Minibinder mutants against the tRNA(fMet)-specific endonuclease VapC

The target was VapC, with the sequence: MNKIYMLDTNICSFIMREQPEALLKHLEQSVLRGHRIVVSAITYSEMRFGATGPKASPRHVQLVDAFCERLDAVLPWDRAAVDATTEIKVALRLAGTPIGPNDTAIAGHAIAACAILVTNNVREFERVPGLVLEDWVR

The starting binder was: MSESESERSRRELRGAKGFLLFFILLRIDDDDDDDDDDELEARLVRIFRRSRIDPDSAEDLIEAFLYDFRPKNPERARRLFRRALARLR

Modelled complex:
């Protein structure tokens, strides 16, 4: 019954910049149900790189570190994630509907981890076969 | 001194519980939300009750969390957490 929720990079940004009420309500329900909150190593990479940018403040670095301390895991980029991502790349190429390379990797990682991807970009990710989505912002 | 209490405290700060506390600390630091103390306290009470946090061990856990987070207004954060813990009796 314990679900695994993988937050995409945009959701992580919402948490750190804004605290939308809908997201807070979903987190409250997750406490009741004992769900796990994770990110892909790809998302972690994007957050760390964003913290090195010219506009990144010391507070931004501190928030990324504090945010990462709250995760149940940063899931490693392993063979299962690679294999699932490769299958998605092939399927999207054949359909003529590619999505961004980091989004493709995050989607493949979610499938490999049997996780539900939390995103506010449902229209893009719904093209990925086998991906289970939830929109905690809308 | 038992290491299991320290390990238990760290586990209680992860996942959805930790994110709810992180969320509330971000709200406390948001200058635009100073008027929401009663709502923030009520949310803290719900989180602590649902998590079955032991009030006797929660003070050390909260101080460790505040030390890591470094809120802009640590006195407001402590006040809200202590008021919420007091309601768990």
């Amino acid at each position: 019954m314990n679900k695994i929720y993988m937050l995409d990079t945009n959701i992580c940004s919402f948490i750190m910049r804004e605290q939308p009420e809908a997201l807070l309500k979903h987190l409250e329900q997750s406490v009741l149900r004992g769900h796990r909150i994770v990110v892909s190593a790809i998302t972690y990479s994007e957050m760390r790189f964003g913290a090195t940018g010219p506009k990144a403040s010391p507070r931004h670095v501190q928030l990324v570190d504090a945010f990462c301390e709250r995760l149940d895991a940063v899931l490693p980029w392993d063979r299962a994630a690679v294999d699932a991502t490769t299958e998605i790349k092939v399927a999207l190429r054949l359909a003529g509907t590619p999505i961004g390379p980091n989004d493709t990797a995050i989607a493949g990682h979610a499938i490999a981890a049997c996780a539900i991807l939390v995103t506010n970009n449902v229209r893009e990710f719904e093209r990925v076969p086998g991906l289970v989505l939830e929109d905690w912002v809308r | 001194m038992s290491e299991s209490e320290s390990e238990r405290s760290r586990r209680e700060l992860r996942g959805a519980k930790g994110f709810l506390l992180f969320f509330i600390l971000l709200r406390i630091d948001d200058d635009d939300d100073d008027d929401d103390d009663d709502e923030l306290e009520a949310r803290l009470v719900r989180i602590f009750r649902r998590s079955r946090i032991d009030p006797d061990s929660a003070e050390d856990l909260i101080e460790a969390f505040l030390y890591d987070f470094r809120p802009k207004n640590p006195e407001r954060a402590r006040r809200l957490f202590r008021r919420a813990l007091a309601r768990l009796r």

The structures and binding effects described here are computed estimates and would need to be confirmed by experiment.

The first mutant carried L13F, in helix 1 of the binder, where Leu13 made a backbone hydrogen bond to the target's Arg70. With L13F, the binder was predicted to rank far above the starting design, and it became the running best. Phe13 kept the same hydrogen bond. Elsewhere, binder Arg14 came to rest against target Leu71, while binder Lys17 and Phe23 gave up some packing. These small rearrangements did not explain so large a gain.

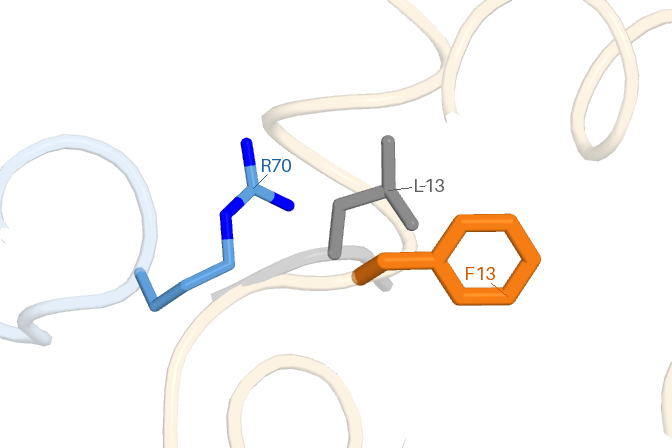
L13F beside target Arg70, with the old side chain in gray, the new one in orange and the target in blue. In every panel, a dashed line is a polar contact in that particular model; some don't hold up in repeat predictions, and the text doesn't count them.

F19L and L26R were then made together in binder helix 2. Phe19 had lain against the target's Leu27, Ile37, Phe67, Arg70 and Leu71, and Leu26 against its Met16, Gln19 and Leu63. With these edits, the modelled association seemed to improve, and both were carried forward. The binder shifted, leaving Leu19 on target Phe67 and Arg70 and giving binder Ala16 backbone hydrogen bonds to target Arg70 and Asp72. Arg26 formed a salt bridge with target Glu18 and a hydrogen bond to the backbone of target Met16, though it also lay near the positive charge of target Arg59. A better-seated helix or the new polar contacts could have helped, and this mutant alone could not separate the two.

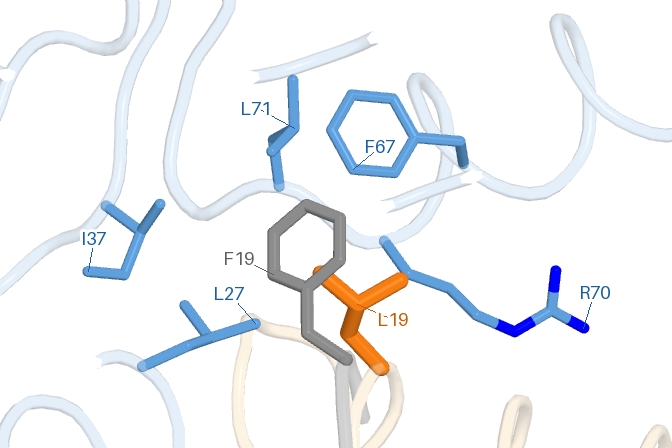
F19L with target Leu27, Ile37, Phe67, Arg70 and Leu71.

Another mutant combined R14L and F22D. Arg14, in a binder loop, only grazed the target's Glu69 and Arg70, whereas Phe22 in helix 2 packed against its Leu63, Ala66 and Arg70. The computed outcome for binding was a decline, and neither edit was kept. Leu14 had no lasting contact with the target. Asp22 made a salt bridge with target Arg70 but no longer reached Leu63 or Ala66. The charge pair may have been a poor exchange for nonpolar packing, although R14L could have shared in the loss.

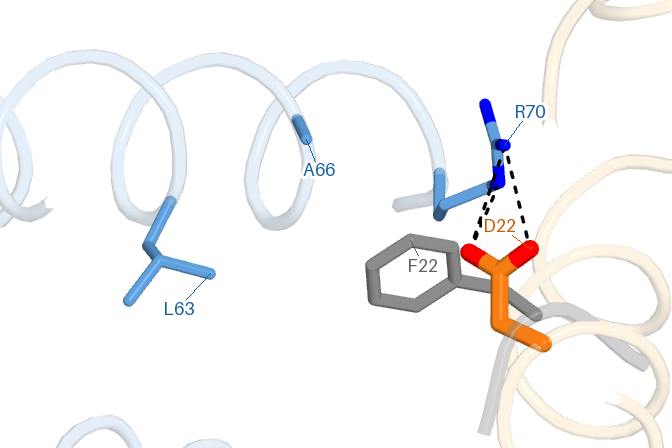
F22D with target Leu63, Ala66 and Arg70.

F22W enlarged the binder ring that rested on target Leu63, Ala66 and Arg70. Its predicted effect on binding was unfavorable, so the running best stood. Trp22 kept those partners and added target Phe67, but binder Phe23 lost touch with target Met16, and binder Arg26 with target Leu63. In this setting the bulkier indole may have gained its own packing at the expense of its neighbors.

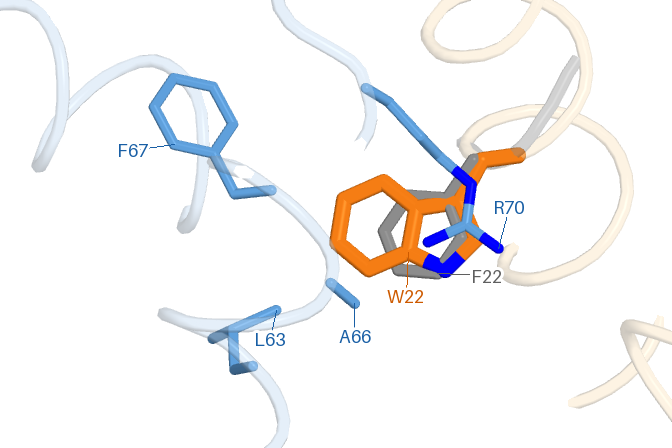
F22W with target Leu63, Ala66, Phe67 and Arg70.

F23R and R26S were paired further along binder helix 2. Phe23 had touched the target's Ile15, Met16 and Glu18, and Arg26 had engaged its Met16, Glu18 and Leu63. With these edits, the binder was predicted to rank far below the running best, and the pair was dropped. Arg23 formed its own salt bridge with target Glu18 and touched target Leu24, while Ser26 made no stable contact. Keeping a positive charge near Glu18 apparently could not make up for the lost packing and hydrogen bond.

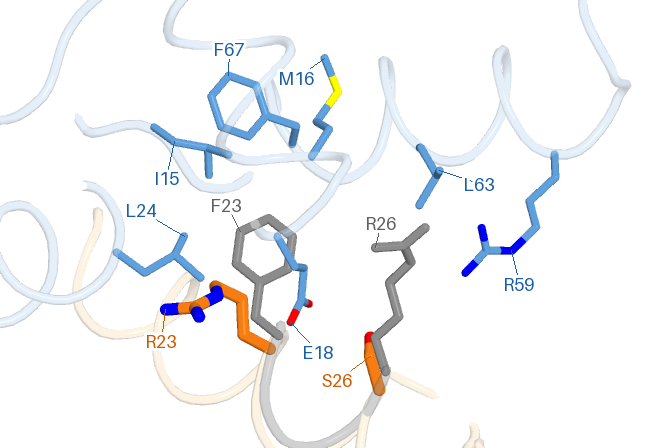
F23R and R26S with nearby target residues, including Ile15, Met16, Glu18, Leu24 and Leu63.

L19H and F23N replaced the binder leucine that sat on target Phe67 and Arg70 and the phenylalanine that sat on target Ile15, Met16 and Glu18. The modelled association seemed to deteriorate sharply, and the running best was unchanged. The mutant could not be placed reliably on the target, so there were no new contacts to read. Polar side chains are costly to bury without hydrogen-bond partners, which plausibly counted against one or both edits.

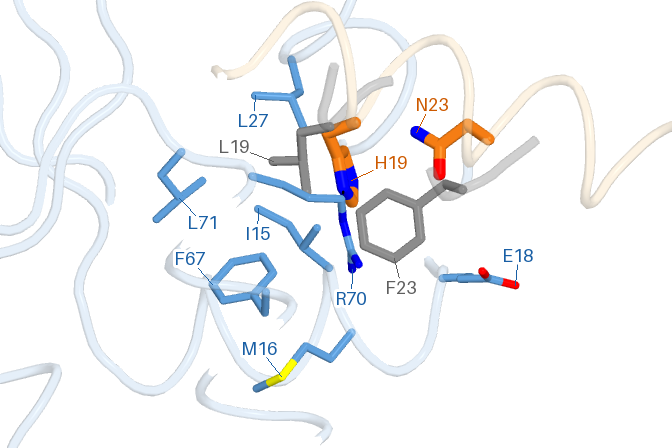
L19H and F23N with target Ile15, Met16, Glu18, Leu27, Phe67, Arg70 and Leu71.

K17L was made near the start of binder helix 2, where Lys17 leaned on target Val31. The computed outcome for binding was a decline, and lysine stayed. Leu17 still touched Val31, and binder Arg46 picked up a contact with target Leu32. The contacts offered no clear reason for the result.

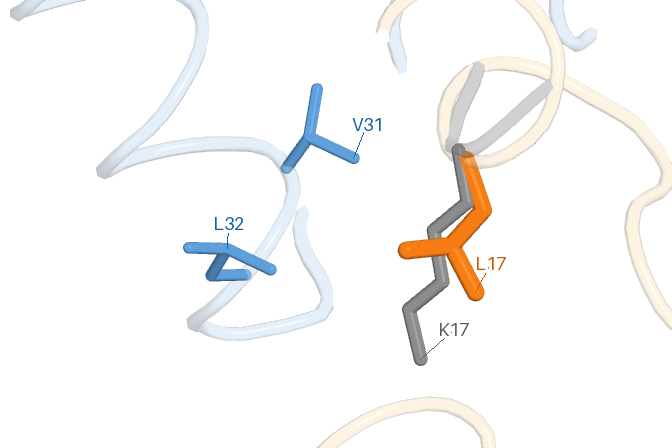
K17L with target Val31 and Leu32.

L19V shortened the binder side chain lying against target Phe67 and Arg70. Its predicted effect on binding was strongly unfavorable, and it was not kept. Val19 touched the target's Leu27, Arg70 and Leu71 but missed Phe67, and the backbone hydrogen bond with target Arg70 passed from binder Ala16 to Gly15. Valine branches close to the backbone and suits a helix less well than leucine, so both reach and helix stability may have suffered. Being nonpolar was evidently not enough here.

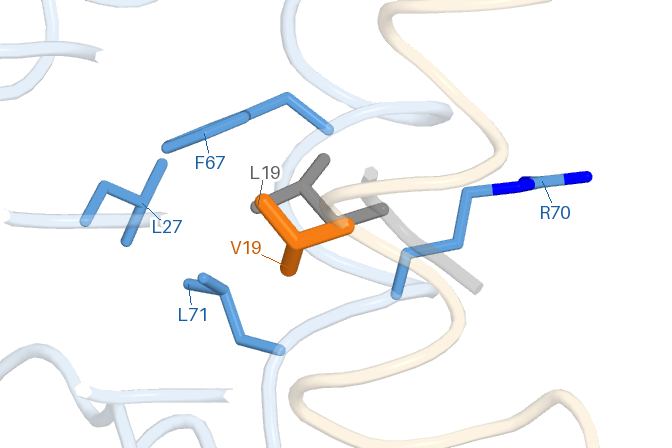
L19V with target Leu27, Phe67, Arg70 and Leu71.

In binder helix 3, R46E reversed the charge of a residue that formed a salt bridge with target Glu28. With R46E, the binder was expected to rank below the running best, so Arg46 was retained. Glu46 packed against target Leu32, but the salt bridge was gone. The likely cost was putting an acid where an acidic patch of the target had been met by a positive charge.

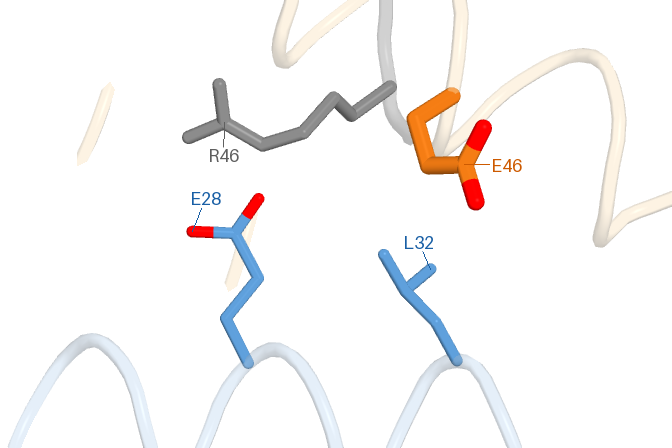
R46E with target Glu28 and Leu32.

R50M lay one turn further along the same helix, where binder Arg50 both packed against target Leu32 and donated a hydrogen bond to its backbone. With R50M, the modelled association seemed to deteriorate, and the edit was set aside. Met50 preserved only the packing. A methionine side chain cannot donate a hydrogen bond, which suggested that the polar tip of the arginine had been contributing.

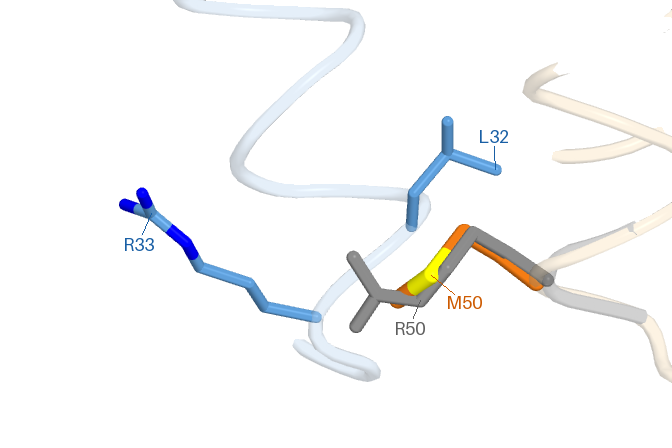
R50M with target Leu32 and Arg33.

L19H and L20Y changed adjacent leucines in binder helix 2. Leu19 had contacted the target's Phe67 and Arg70, and Leu20 its Leu27, Glu28, Val31 and Leu32. The computed outcome for binding was a steep decline, and both leucines stayed. No trustworthy arrangement of the complex emerged. The same had happened with the earlier mutant containing L19H, which cast suspicion on the histidine, but neither edit was tested alone and the tyrosine may also have been too bulky.

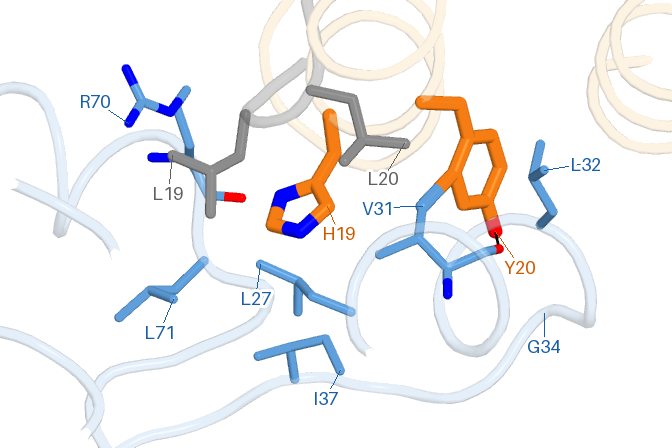
L19H and L20Y with target Leu27, Val31, Leu32, Gly34, Ile37, Arg70 and Leu71.

L19F put the binder's original phenylalanine back in place of the leucine on target Phe67 and Arg70. Its predicted effect on binding was unfavorable, and Leu19 remained. Phe19 reached more of the target, adding Leu27, Val31, Ile37 and Leu71. However, the binder moved, and its Ala16 lost both the packing against target Val31 and Ile37 and the backbone hydrogen bond with target Arg70. The larger ring probably kept the start of helix 2 from settling closely, so a longer list of contacts need not mean a better fit.

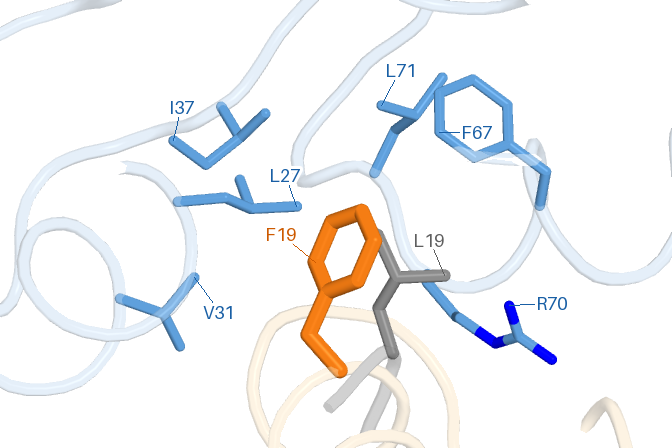
L19F with target Leu27, Val31, Ile37, Phe67, Arg70 and Leu71.

R26L also restored a starting residue, replacing the binder arginine that bonded to target Glu18 and Met16, touched Leu63 and lay near Arg59. With R26L, the binder was predicted to rank alongside the running best, which kept its arginine. The complex shifted, and Leu26 packed against target Met16, Gln19 and Leu63. Nonpolar packing, with relief from the nearby like charge, seemed about as useful as the polar contacts. Together, the two reversions pointed to F19L as the main source of the earlier paired gain.

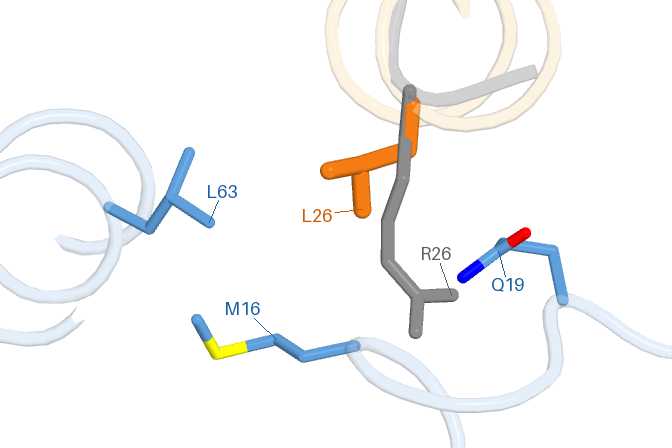
R26L with target Met16, Gln19 and Leu63, the old binder superimposed on the new pose.

F23L trimmed the binder side chain that touched target Ile15, Met16 and Glu18. With F23L, the modelled association seemed to improve, and this mutant became the running best. Leu23 held on to target Ile15 and Glu18, and binder Arg26 was no longer close to target Arg59. The smaller residue may have kept the useful packing while letting the two positive charges move apart.

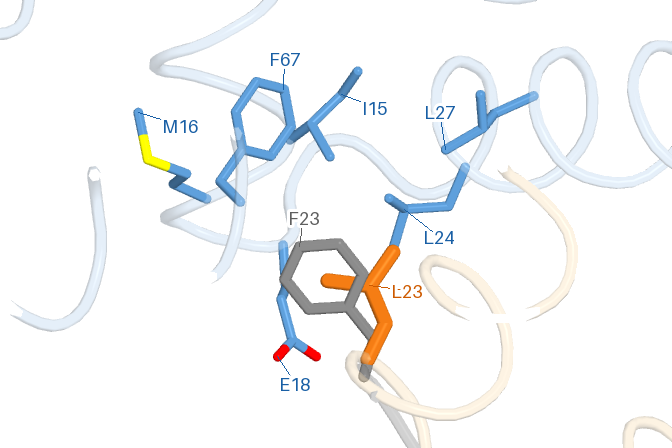
F23L with target Ile15, Met16, Glu18, Leu24, Leu27 and Phe67.

L19D was made on this new background, where binder Leu19 still rested on target Phe67 and Arg70. The computed outcome for binding was a large decline, and the edit was discarded. The binder's position on the target was too uncertain to give contacts. Although Arg70 offered an opposite charge, the surrounding target surface was mostly nonpolar, and burying a carboxylate there was probably too costly.

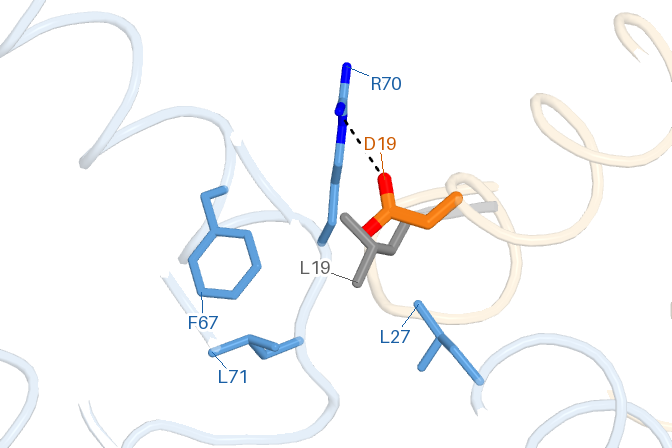
L19D with target Leu27, Phe67, Arg70 and Leu71.

R14L was next combined with R26A. Binder Arg14 only brushed the target's Glu69, Arg70 and Leu71, while Arg26 bonded to its Met16 and Glu18 and packed against its Leu63. The predicted effect on binding was strongly unfavorable, and neither edit was carried forward. Leu14 scarcely reached target Arg70, and Ala26 made only glancing contact with target Glu18. Alanine supplied neither arginine's polar bonds nor leucine's packing, which made it a plausible cause, though the share of R14L was never isolated.

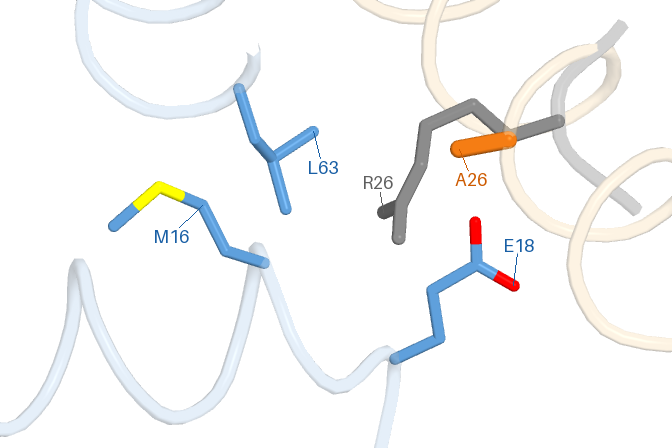
R26A with target Met16, Glu18 and Leu63.

S9V and F22W were introduced together. Ser9, in binder helix 1, had no persistent contact with the target, and binder Phe22 lay on target Leu63, Ala66 and Arg70. With these edits, the binder was predicted to rank above the running best, and both were kept. Val9 likewise made no lasting contact. Trp22 added target Phe67, while binder Arg26 lost its packing against target Leu63. F22W alone had been unfavorable beside binder Phe23, so the smaller Leu23 may have made room for the indole. Valine could instead have acted through the binder's own fold, and the gain could not be assigned to either edit.

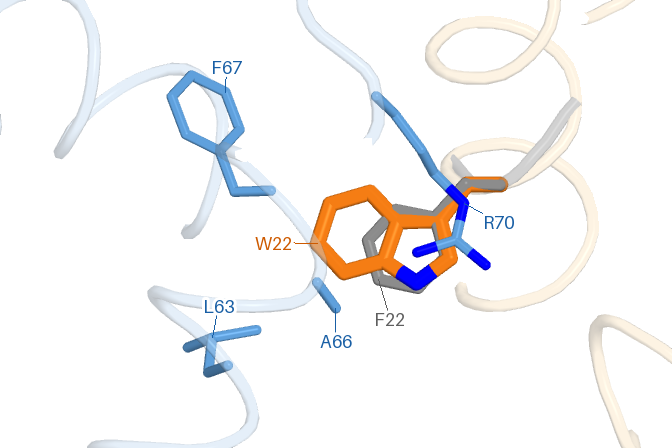
F22W, in the mutant also carrying S9V, with target Leu63, Ala66, Phe67 and Arg70.

That mutant was the best overall and was predicted to rank far above the starting binder. It carried S9V, L13F, F19L, F22W, F23L and L26R, giving the sequence: MSESESERVRREFRGAKGLLLWLILRRIDDDDDDDDDDELEARLVRIFRRSRIDPDSAEDLIEAFLYDFRPKNPERARRLFRRALARLR

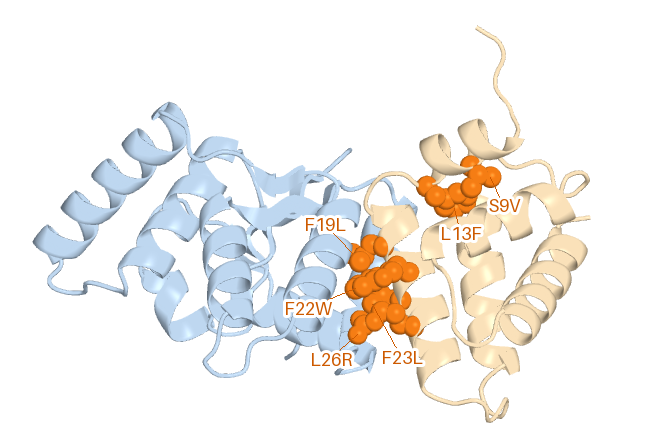
The whole final complex, with the target in pale blue, the binder in pale orange and the side chains that differ from the start as orange spheres.

Taken together, the predictions favored a binder that laid a nonpolar face of helix 2 against the target's helices. Binder position 19 was the most thoroughly tested and preferred leucine, which finished against target Leu27, Phe67 and Arg70. Phenylalanine did worse there, and valine, aspartate and both mutants containing histidine did far worse. Nearby, the binder's small Ala16 sat against target Val31 and Ile37 and made backbone hydrogen bonds to Arg70 and Asp72, while binder Leu20 covered target Leu27, Glu28, Val31 and Leu32. Leucine was favored at binder position 23 and an aromatic ring at 22, with tryptophan coming out ahead only in the company of Leu23 and Val9. Phenylalanine at binder position 13 was strongly favored over leucine, for reasons the contacts did not reveal.

Around that core, the predictions favored long, positively charged binder side chains: Lys17 on target Val31, Arg46 paired with target Glu28, and Arg50 bonded to the backbone of target Leu32. Binder Arg27, which was never varied, paired with target Glu18 and Glu21. Binder position 26 accepted either arginine or leucine, whereas the double mutants with serine or alanine there fared very poorly. The things to avoid, as modelled, were polar or charged residues on the nonpolar face, an acid opposite target Glu28, and extra bulk that won contacts for one residue while unseating its neighbors.